The starting design is a 120-residue nanobody for which modelling finds no dependable way of sitting on its target, the DUF1488 domain-containing protein from Planctomyces sp. SH-PL14. Every structure and binding verdict here comes from computation, not from experiment. Residues are numbered sequentially along each chain, without an antibody numbering scheme.

Target sequence: MAKHVEFTGKREYLFERNAVRFGAIVDGVPTWCIISEEAITAGGLPCSNALDLLRVFDQRFREVEAASRRRIDKADPNSEIVITRADLENG

Starting nanobody: DVQLVESGGGLVQAGGSLGLSCAASGTISKILVAGWYRQAPGKQREMVATSTESGYKYYADSAKGRFTISRDNAKNTVYLQMNSLKPEDTAVYYCNYFAEEGYGGFGEYWGQGTQVTVSS

Backbone model:
């Protein structure tokens, strides 16, 4: 049974992980989702700083959203959701 | 800077009712989800009820039909009306806000918890 997922529309750069963190609401429960620079830029998209990374994230958000929904459907509701390069490619 | 404060907990006999409220002590821009969680000794914290900004309400199976969540967005306050209480409802109840922050970020806020004890 598919979970009900709403994405918050907000995202932020995580310096320590060189990644973008974004929020989802999964069956009414807030959940953090993370995607690394390596995953989001795997298609050769240029990225030289945090603002570029957020721009790339926004450009690819439809792909990220689809991958996130698939990962969330399989995940433990209490765990952080990490989106991989493979997750993007399976969409 | 932002603190959530629960109130309304206490001791009640089985079959009784309690109303919980949760207020923020600071400014919160936009609350995307407000909710109540509980934790009994030796157990994991579990969702009891949440209310999204879009208007959806979610209840744990153990709460459906007995508990009602509501929000007062003007006061940034969330309430939980608990009816037909059972000893199994005994727990510390925490309110939780998931909110937008300025500069494109967001935050998750928890209260300190309020004890609800339901005696047989």

Here's my read on alanine in place of Val33, in CDR1: a predicted gain in affinity. The nanobody now settles into a definite pose, with Ala33 against Ile25 on a target strand. A lone methyl group may fit where branched valine crowds the approach. This mutant becomes the running best.

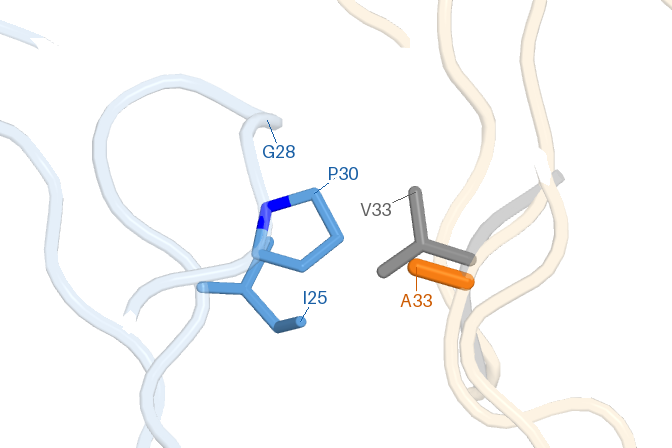
Alanine in place of Val33 near the target's Ile25, Gly28 and Pro30, with the old side chain gray, the new one orange and target residues blue. Only one of the repeated predictions is pictured each time, with dashes for its possible hydrogen bonds; the description keeps to bonds found in a majority of the models.

The mutant with valine in place of Phe106, in CDR3, is predicted to bind better. Phenylalanine lies against the target's Lys10, Arg11 and Trp32, and valine keeps Lys10 and Trp32. The binder's Phe98 also loses target Gly23, and its Glu100 loses target Lys10. These losses don't explain the gain, though a smaller side chain may seat more easily. Val106 is carried forward.

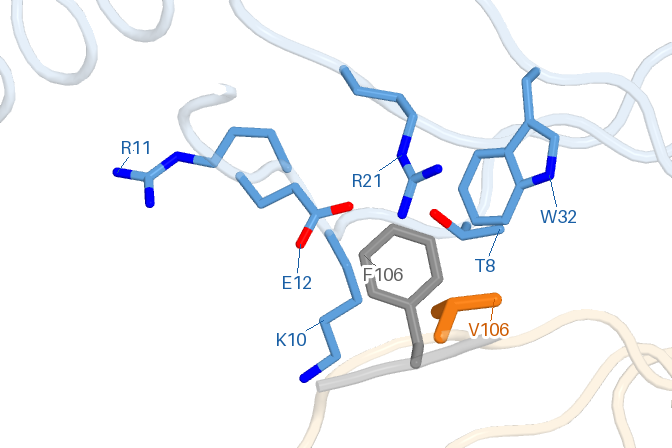
Valine in place of Phe106, with the target's Lys10, Arg11, Glu12 and Trp32.

With methionine in place of Leu32, leucine in place of Thr50 and serine in place of Gly107, predicted affinity is diminished versus the running best. The pose changes: binder position 32 leaves the target's Thr8 for Phe61 and Arg62. In CDR2, Thr50 hydrogen-bonds to the backbone of target Gly28, whereas leucine has no hydroxyl and ends up at Thr8. Position 107 makes no lasting contact either way. The lost bond is a plausible cause, but no mutation is isolated, and none is kept.

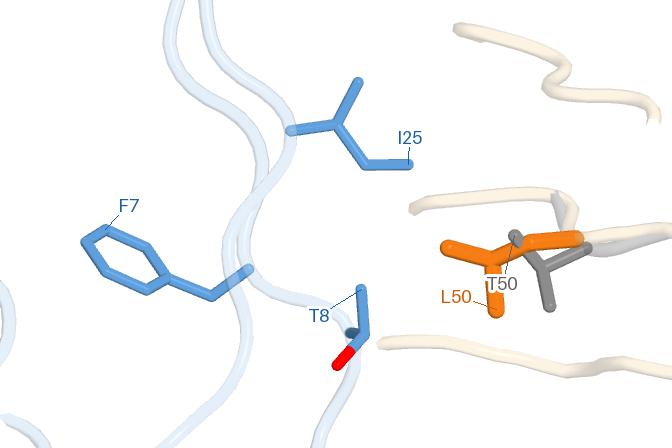
Leucine in place of Thr50, with the old binder laid onto the new pose, near the target's Phe7, Thr8 and Ile25.

For histidine in place of Tyr58, in CDR2, modelled affinity falls steeply. Tyrosine hydrogen-bonds to the target's His4 and covers the loop residues Asp27 and Gly28, while histidine retains only Asp27. The binder's Met47 loses target Val29, and Thr50 shifts its backbone bond from Gly28 to Asp27. A new bond from the binder's Thr52 to target Glu6 does not make up for this. The shorter ring seems unable to span strand and loop, so Tyr58 stays.

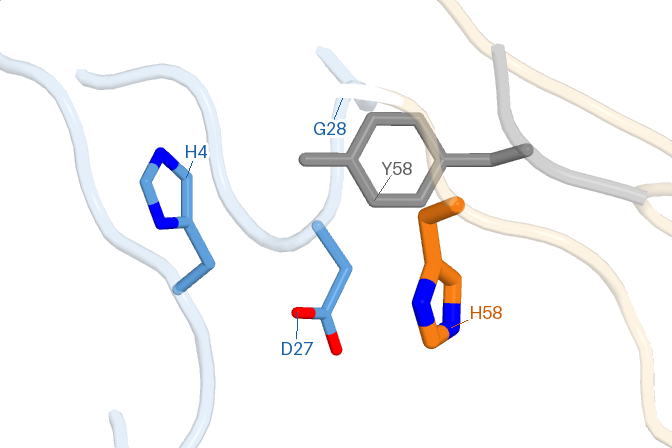
Histidine in place of Tyr58, with the target's His4, Asp27 and Gly28.

In this binder, isoleucine in place of Ala33 sharply reduces predicted binding. Alanine's contact with target Ile25 gives way to no reliable pose at all. Valine behaves similarly here, which suggests too little room for a branched side chain. Ala33 remains.

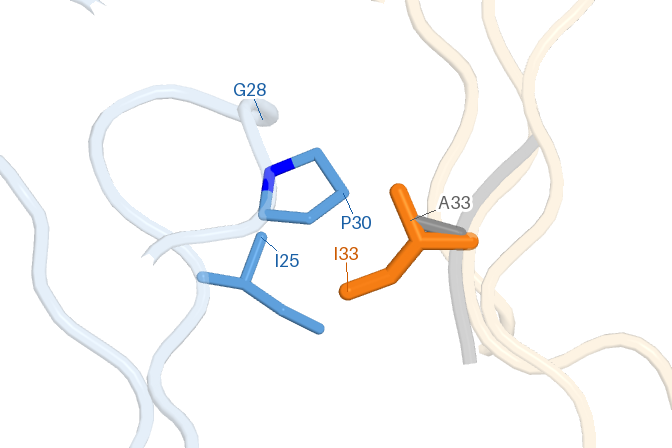
Isoleucine in place of Ala33, laid onto the earlier pose, near the target's Ile25, Gly28 and Pro30.

With leucine in place of Tyr58, isoleucine in place of Phe98 and valine in place of Glu108, expected affinity sinks far below the running best. The model can no longer place the nanobody. Gone are Tyr58's bond to target His4, the fit of CDR3's Phe98 among target Thr8, Ile25, Pro30 and Trp32, and Glu108's glancing contact with the last two. Removing both aromatic rings is probably costly, though the blame cannot be divided. The set is dropped.

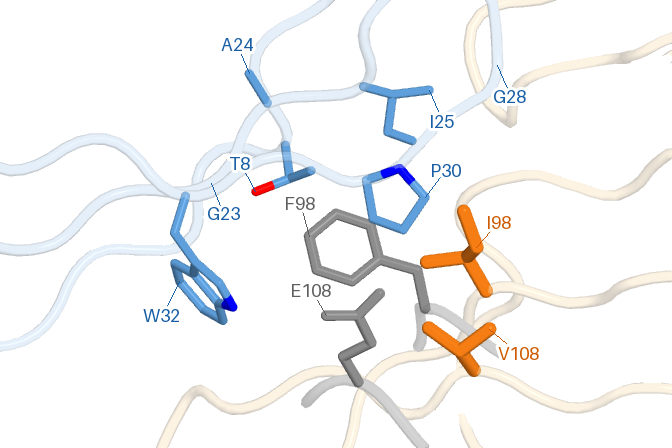
Isoleucine in place of Phe98 and valine in place of Glu108, with the target's Thr8, Ile25, Pro30 and Trp32.

My read on glutamine in place of Leu32, tyrosine in place of Phe98 and valine in place of Gly107 is a large predicted loss. No convincing pose survives. Leu32 ordinarily rests on target Thr8 and Phe98 in a mostly nonpolar patch, so added polar groups may suit neither spot. Gly107 has no stable contact, but valine could restrict the loop. All three are discarded.

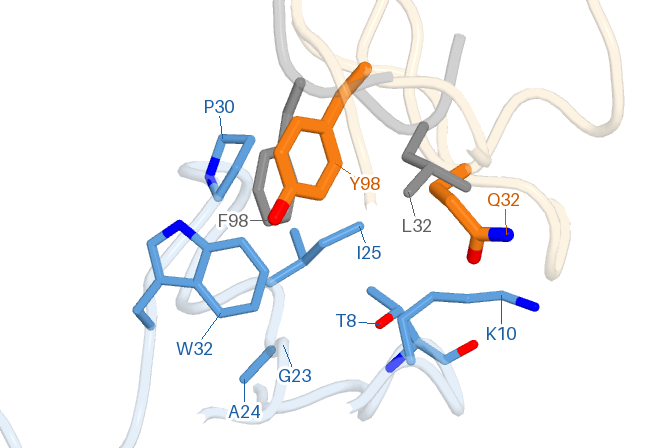
Tyrosine in place of Phe98 and glutamine in place of Leu32, with the target's Thr8, Lys10, Ile25, Pro30 and Trp32.

The mutant with arginine in place of Thr52 and tyrosine in place of Phe98 is expected to bind much worse. Its placement is again unresolved. Thr52, in CDR2, only grazes the target's Glu6, Ile25 and Gly28, yet arginine may be too long for that space. Tyr98 now appears in two poor mutants, which casts suspicion on its hydroxyl without isolating it. Neither mutation is kept.

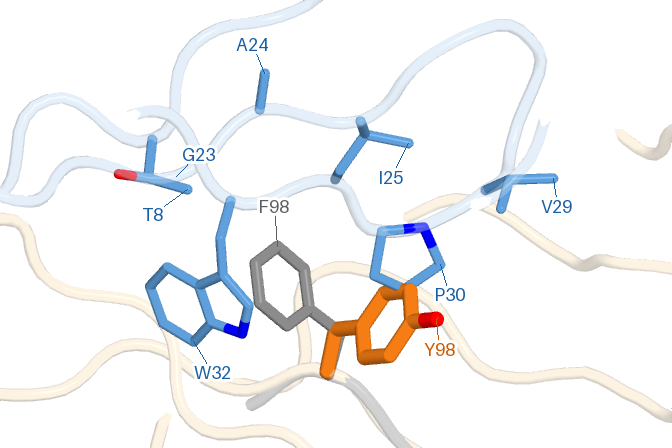
Tyrosine in place of Phe98, laid onto the earlier pose, with the target's Thr8, Gly23, Ile25, Pro30 and Trp32.

The status of tyrosine in place of Val106 is greatly diminished predicted affinity. Valine's contacts with target Lys10 and Trp32 vanish along with any settled pose. Phenylalanine also trails valine, so a large ring appears unwelcome, and the hydroxyl may add to the difficulty. The running best is unchanged.

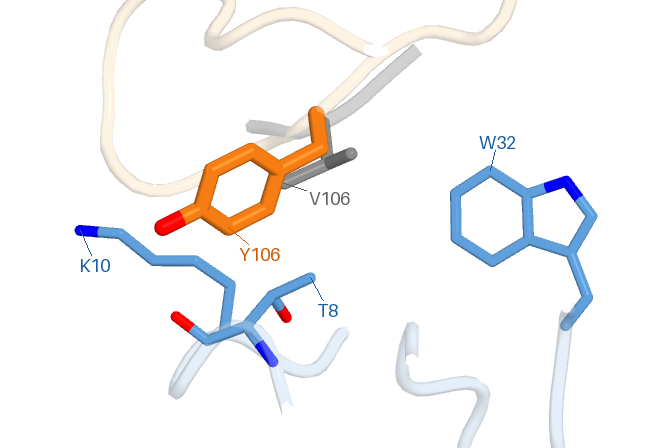
Tyrosine in place of Val106, laid onto the earlier pose, with the target's Thr8, Lys10 and Trp32.

For glutamate in place of Lys30, serine in place of Tyr56 and arginine in place of Gly105, computed affinity rises. In CDR1, a lysine with no steady partner becomes a glutamate salt-bridged to target Lys10. In CDR2, position 56 trades contact with target His4 for a hydrogen bond to Glu6. Arg105 brushes target Glu12, where glycine held nothing. The binder's Leu32 also reaches Lys10, and its Thr52 bonds to Glu6. Better polar matching is a reasonable inference, with the credit shared. This is the new running best.

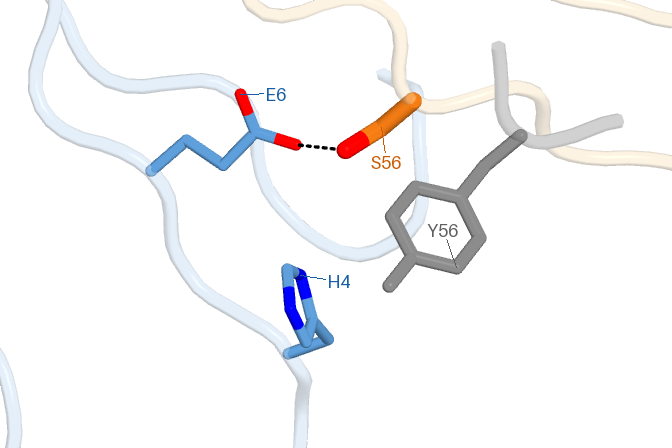
Serine in place of Tyr56, with the target's His4 and Glu6.

Leucine in place of Gly102, in CDR3, does not appreciably alter predicted binding. Neither residue holds on to the target, so the added bulk seems to find no partner. The binder's Arg105 moves near the like-charged target Arg21 without an evident net cost. Gly102 stays.

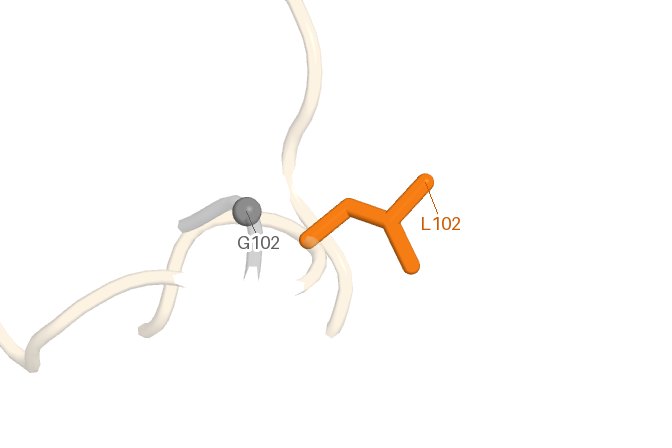
Leucine in place of Gly102, with no target residue close enough to be drawn.

With isoleucine in place of Phe98, modelled affinity drops far below the running best. Phenylalanine touches the target's Thr8, Gly23, Ile25, Pro30 and Trp32, while isoleucine yields no trustworthy pose. This time the mutation stands alone. A broad, flat ring probably covers the surface left open by Gly23 as a branched chain cannot, and Phe98 is retained.

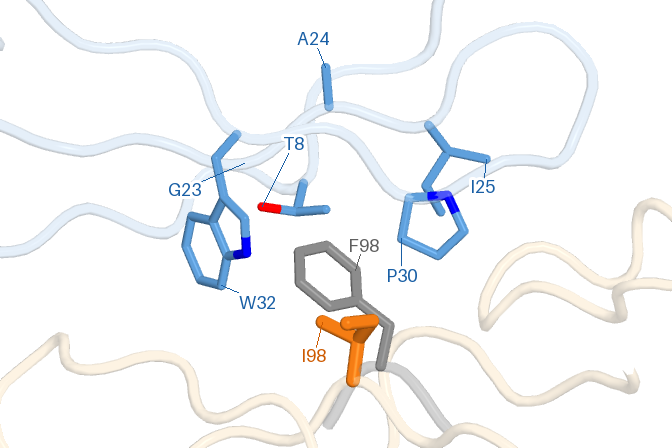
Isoleucine in place of Phe98, with the target's Thr8, Gly23, Ile25, Pro30 and Trp32.

I read aspartate in place of Thr52 as a large loss in predicted affinity. Threonine hydrogen-bonds to target Glu6 and leans on Ile25, but with aspartate the docking becomes uncertain. A carboxylate would repel Glu6 and suit Ile25 poorly. Since the arginine-containing mutant also fares badly, a small neutral hydroxyl looks the better match. Thr52 stays.

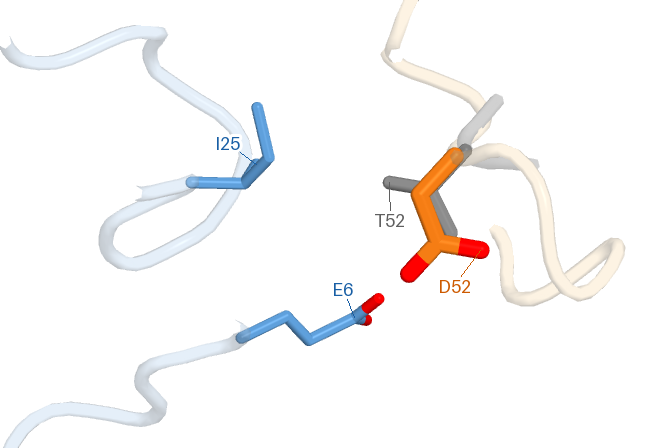
Aspartate in place of Thr52, laid onto the earlier pose, with the target's Glu6 and Ile25.

The mutant with leucine in place of Val106 and aspartate in place of Glu108 binds better in the model. Leucine keeps target Lys10 and Trp32, adds Arg11 and Glu12, and makes a backbone hydrogen bond to Glu12. Position 108 exchanges a faint touch on target Pro30 for contact with Trp32, while the binder's Phe98 loses target Ile25. Leucine may offer reach without a ring's bulk, although aspartate could contribute too. Both are carried forward.

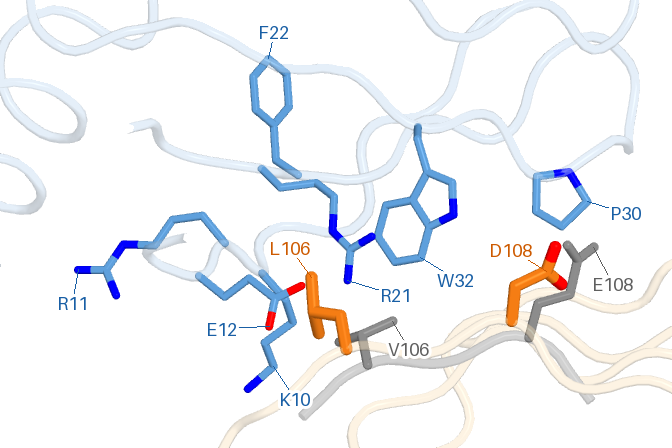
Leucine in place of Val106 and aspartate in place of Glu108, with the target's Lys10, Arg11, Glu12, Pro30 and Trp32.

With arginine in place of Ser56 and glycine in place of Tyr103, predicted affinity is roughly retained. Arginine lies against target Glu6 without serine's hydrogen bond, and CDR3 position 103 has no regular contact in either form. Ser56's bond therefore looks replaceable, unless the two effects cancel. The running best stands.

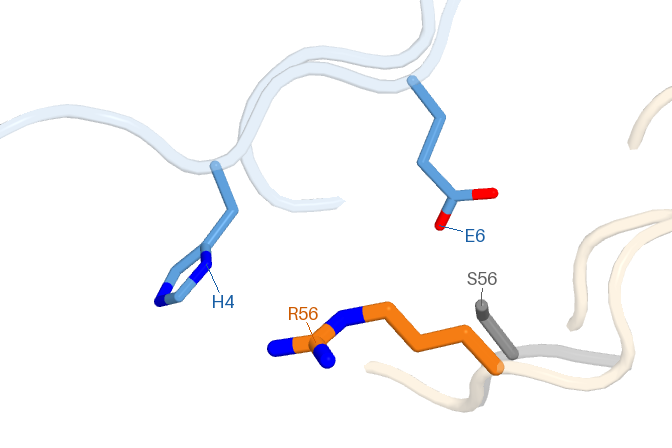
Arginine in place of Ser56, with the target's His4 and Glu6.

For proline in place of Ala33, phenylalanine in place of Tyr58 and phenylalanine in place of Asp108, expected affinity falls a long way. No clear pose emerges. Phe58 lacks the hydroxyl with which tyrosine now bonds to target His4 and Glu6. Proline could distort the backbone beside target Ile25, and Phe108 could crowd target Trp32. Any of these might be responsible, and all are set aside.

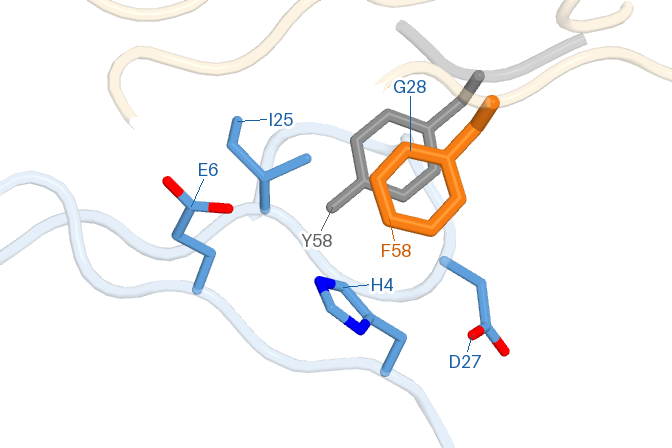
Phenylalanine in place of Tyr58, with the target's His4, Glu6, Asp27 and Gly28.

Alanine in place of Gly104, in CDR3, leaves computed binding essentially unaltered. Glycine skims target Glu12, and alanine skims Arg11 as well. Such marginal contact apparently adds little, so the running best keeps glycine.

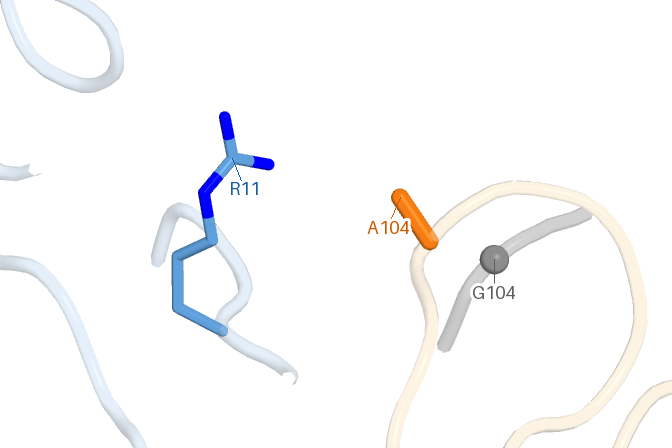
Alanine in place of Gly104, with the target's Arg11.

With serine in place of Glu53, valine in place of Ala99 and alanine in place of Gly104, predicted affinity climbs above the running best. CDR2 position 53 gives up a slight touch on target Thr8, CDR3 position 99 has no persistent contact before or after, and Ala104 again skims target Arg11 and Glu12. The contacts don't account for the gain. Because Ala104 alone is neutral, it probably involves Ser53, Val99 or the combination. All three are adopted.

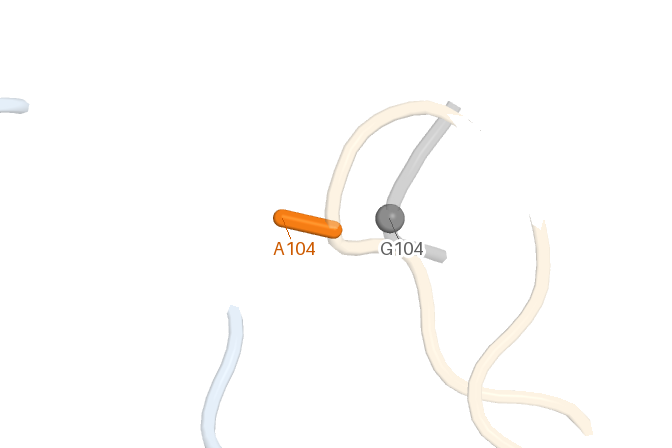
Alanine in place of Gly104, with no target residue close enough to be drawn.

My read on isoleucine in place of Glu30 is no real difference in predicted affinity. The salt bridge to target Lys10 dwindles to a light touch. That bridge thus seems dispensable here, perhaps because exposed charge pairs gain little over contact with water. Glu30 stays.

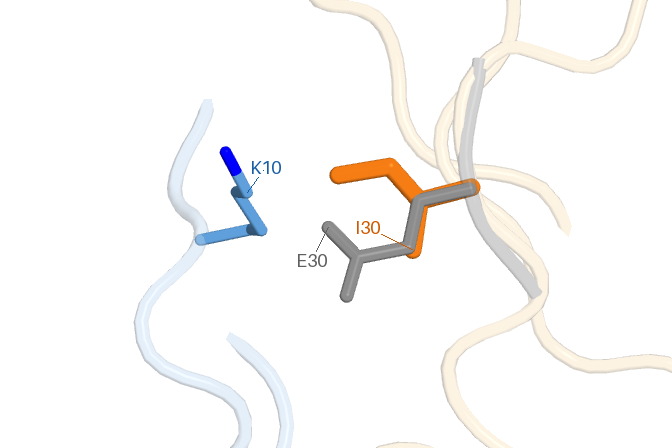
Isoleucine in place of Glu30, with the target's Lys10.

The best design overall is the mutant that adds Ser53, Val99 and Ala104, on top of Glu30, Ala33, Ser56, Arg105, Leu106 and Asp108. It has a confidently modelled interface and is predicted to bind far better than the start.

Final nanobody: DVQLVESGGGLVQAGGSLGLSCAASGTISEILAAGWYRQAPGKQREMVATSTSSGSKYYADSAKGRFTISRDNAKNTVYLQMNSLKPEDTAVYYCNYFVEEGYARLGDYWGQGTQVTVSS

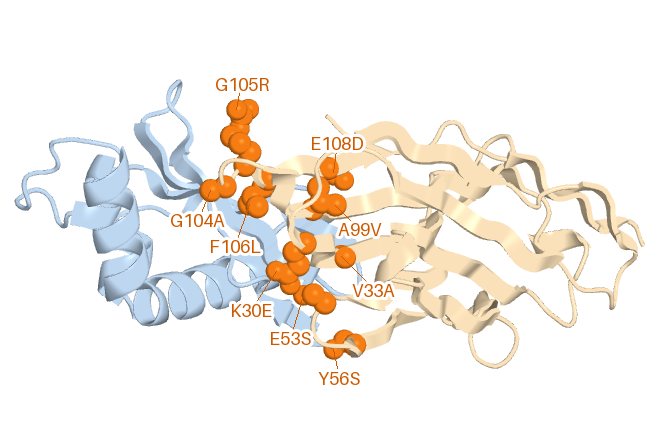
The whole final complex, with the target pale blue, the binder pale orange and the side chains that differ from the start as orange spheres.

Against this target, the predictions favor a nonpolar centre with well-matched polar edges. The centre needs phenylalanine at binder position 98, over the target's Thr8, Gly23, Pro30 and Trp32, and a side chain as small as alanine at 33. Leucine at 106, tested together with Asp108, suits the stretch from target Lys10 to Glu12 and nearby Trp32. The binder's Leu32 and Glu100 also meet Lys10, the latter through a salt bridge.

On the CDR2 side, the models favor neutral hydroxyls: Tyr58 bonding to target His4 and Glu6, Thr52 to Glu6, and Thr50 to the Gly28 backbone. The binder's Ser54 and Ser56 join in at Glu6, and framework Met47 covers target Gly28 and Val29. Binder positions 30, 56 and 102 to 104 appear tolerant of the changes tried. The predictions argue against branched residues at 33, negative charge at 52, aromatic rings at 106, and giving up Tyr58 or Phe98.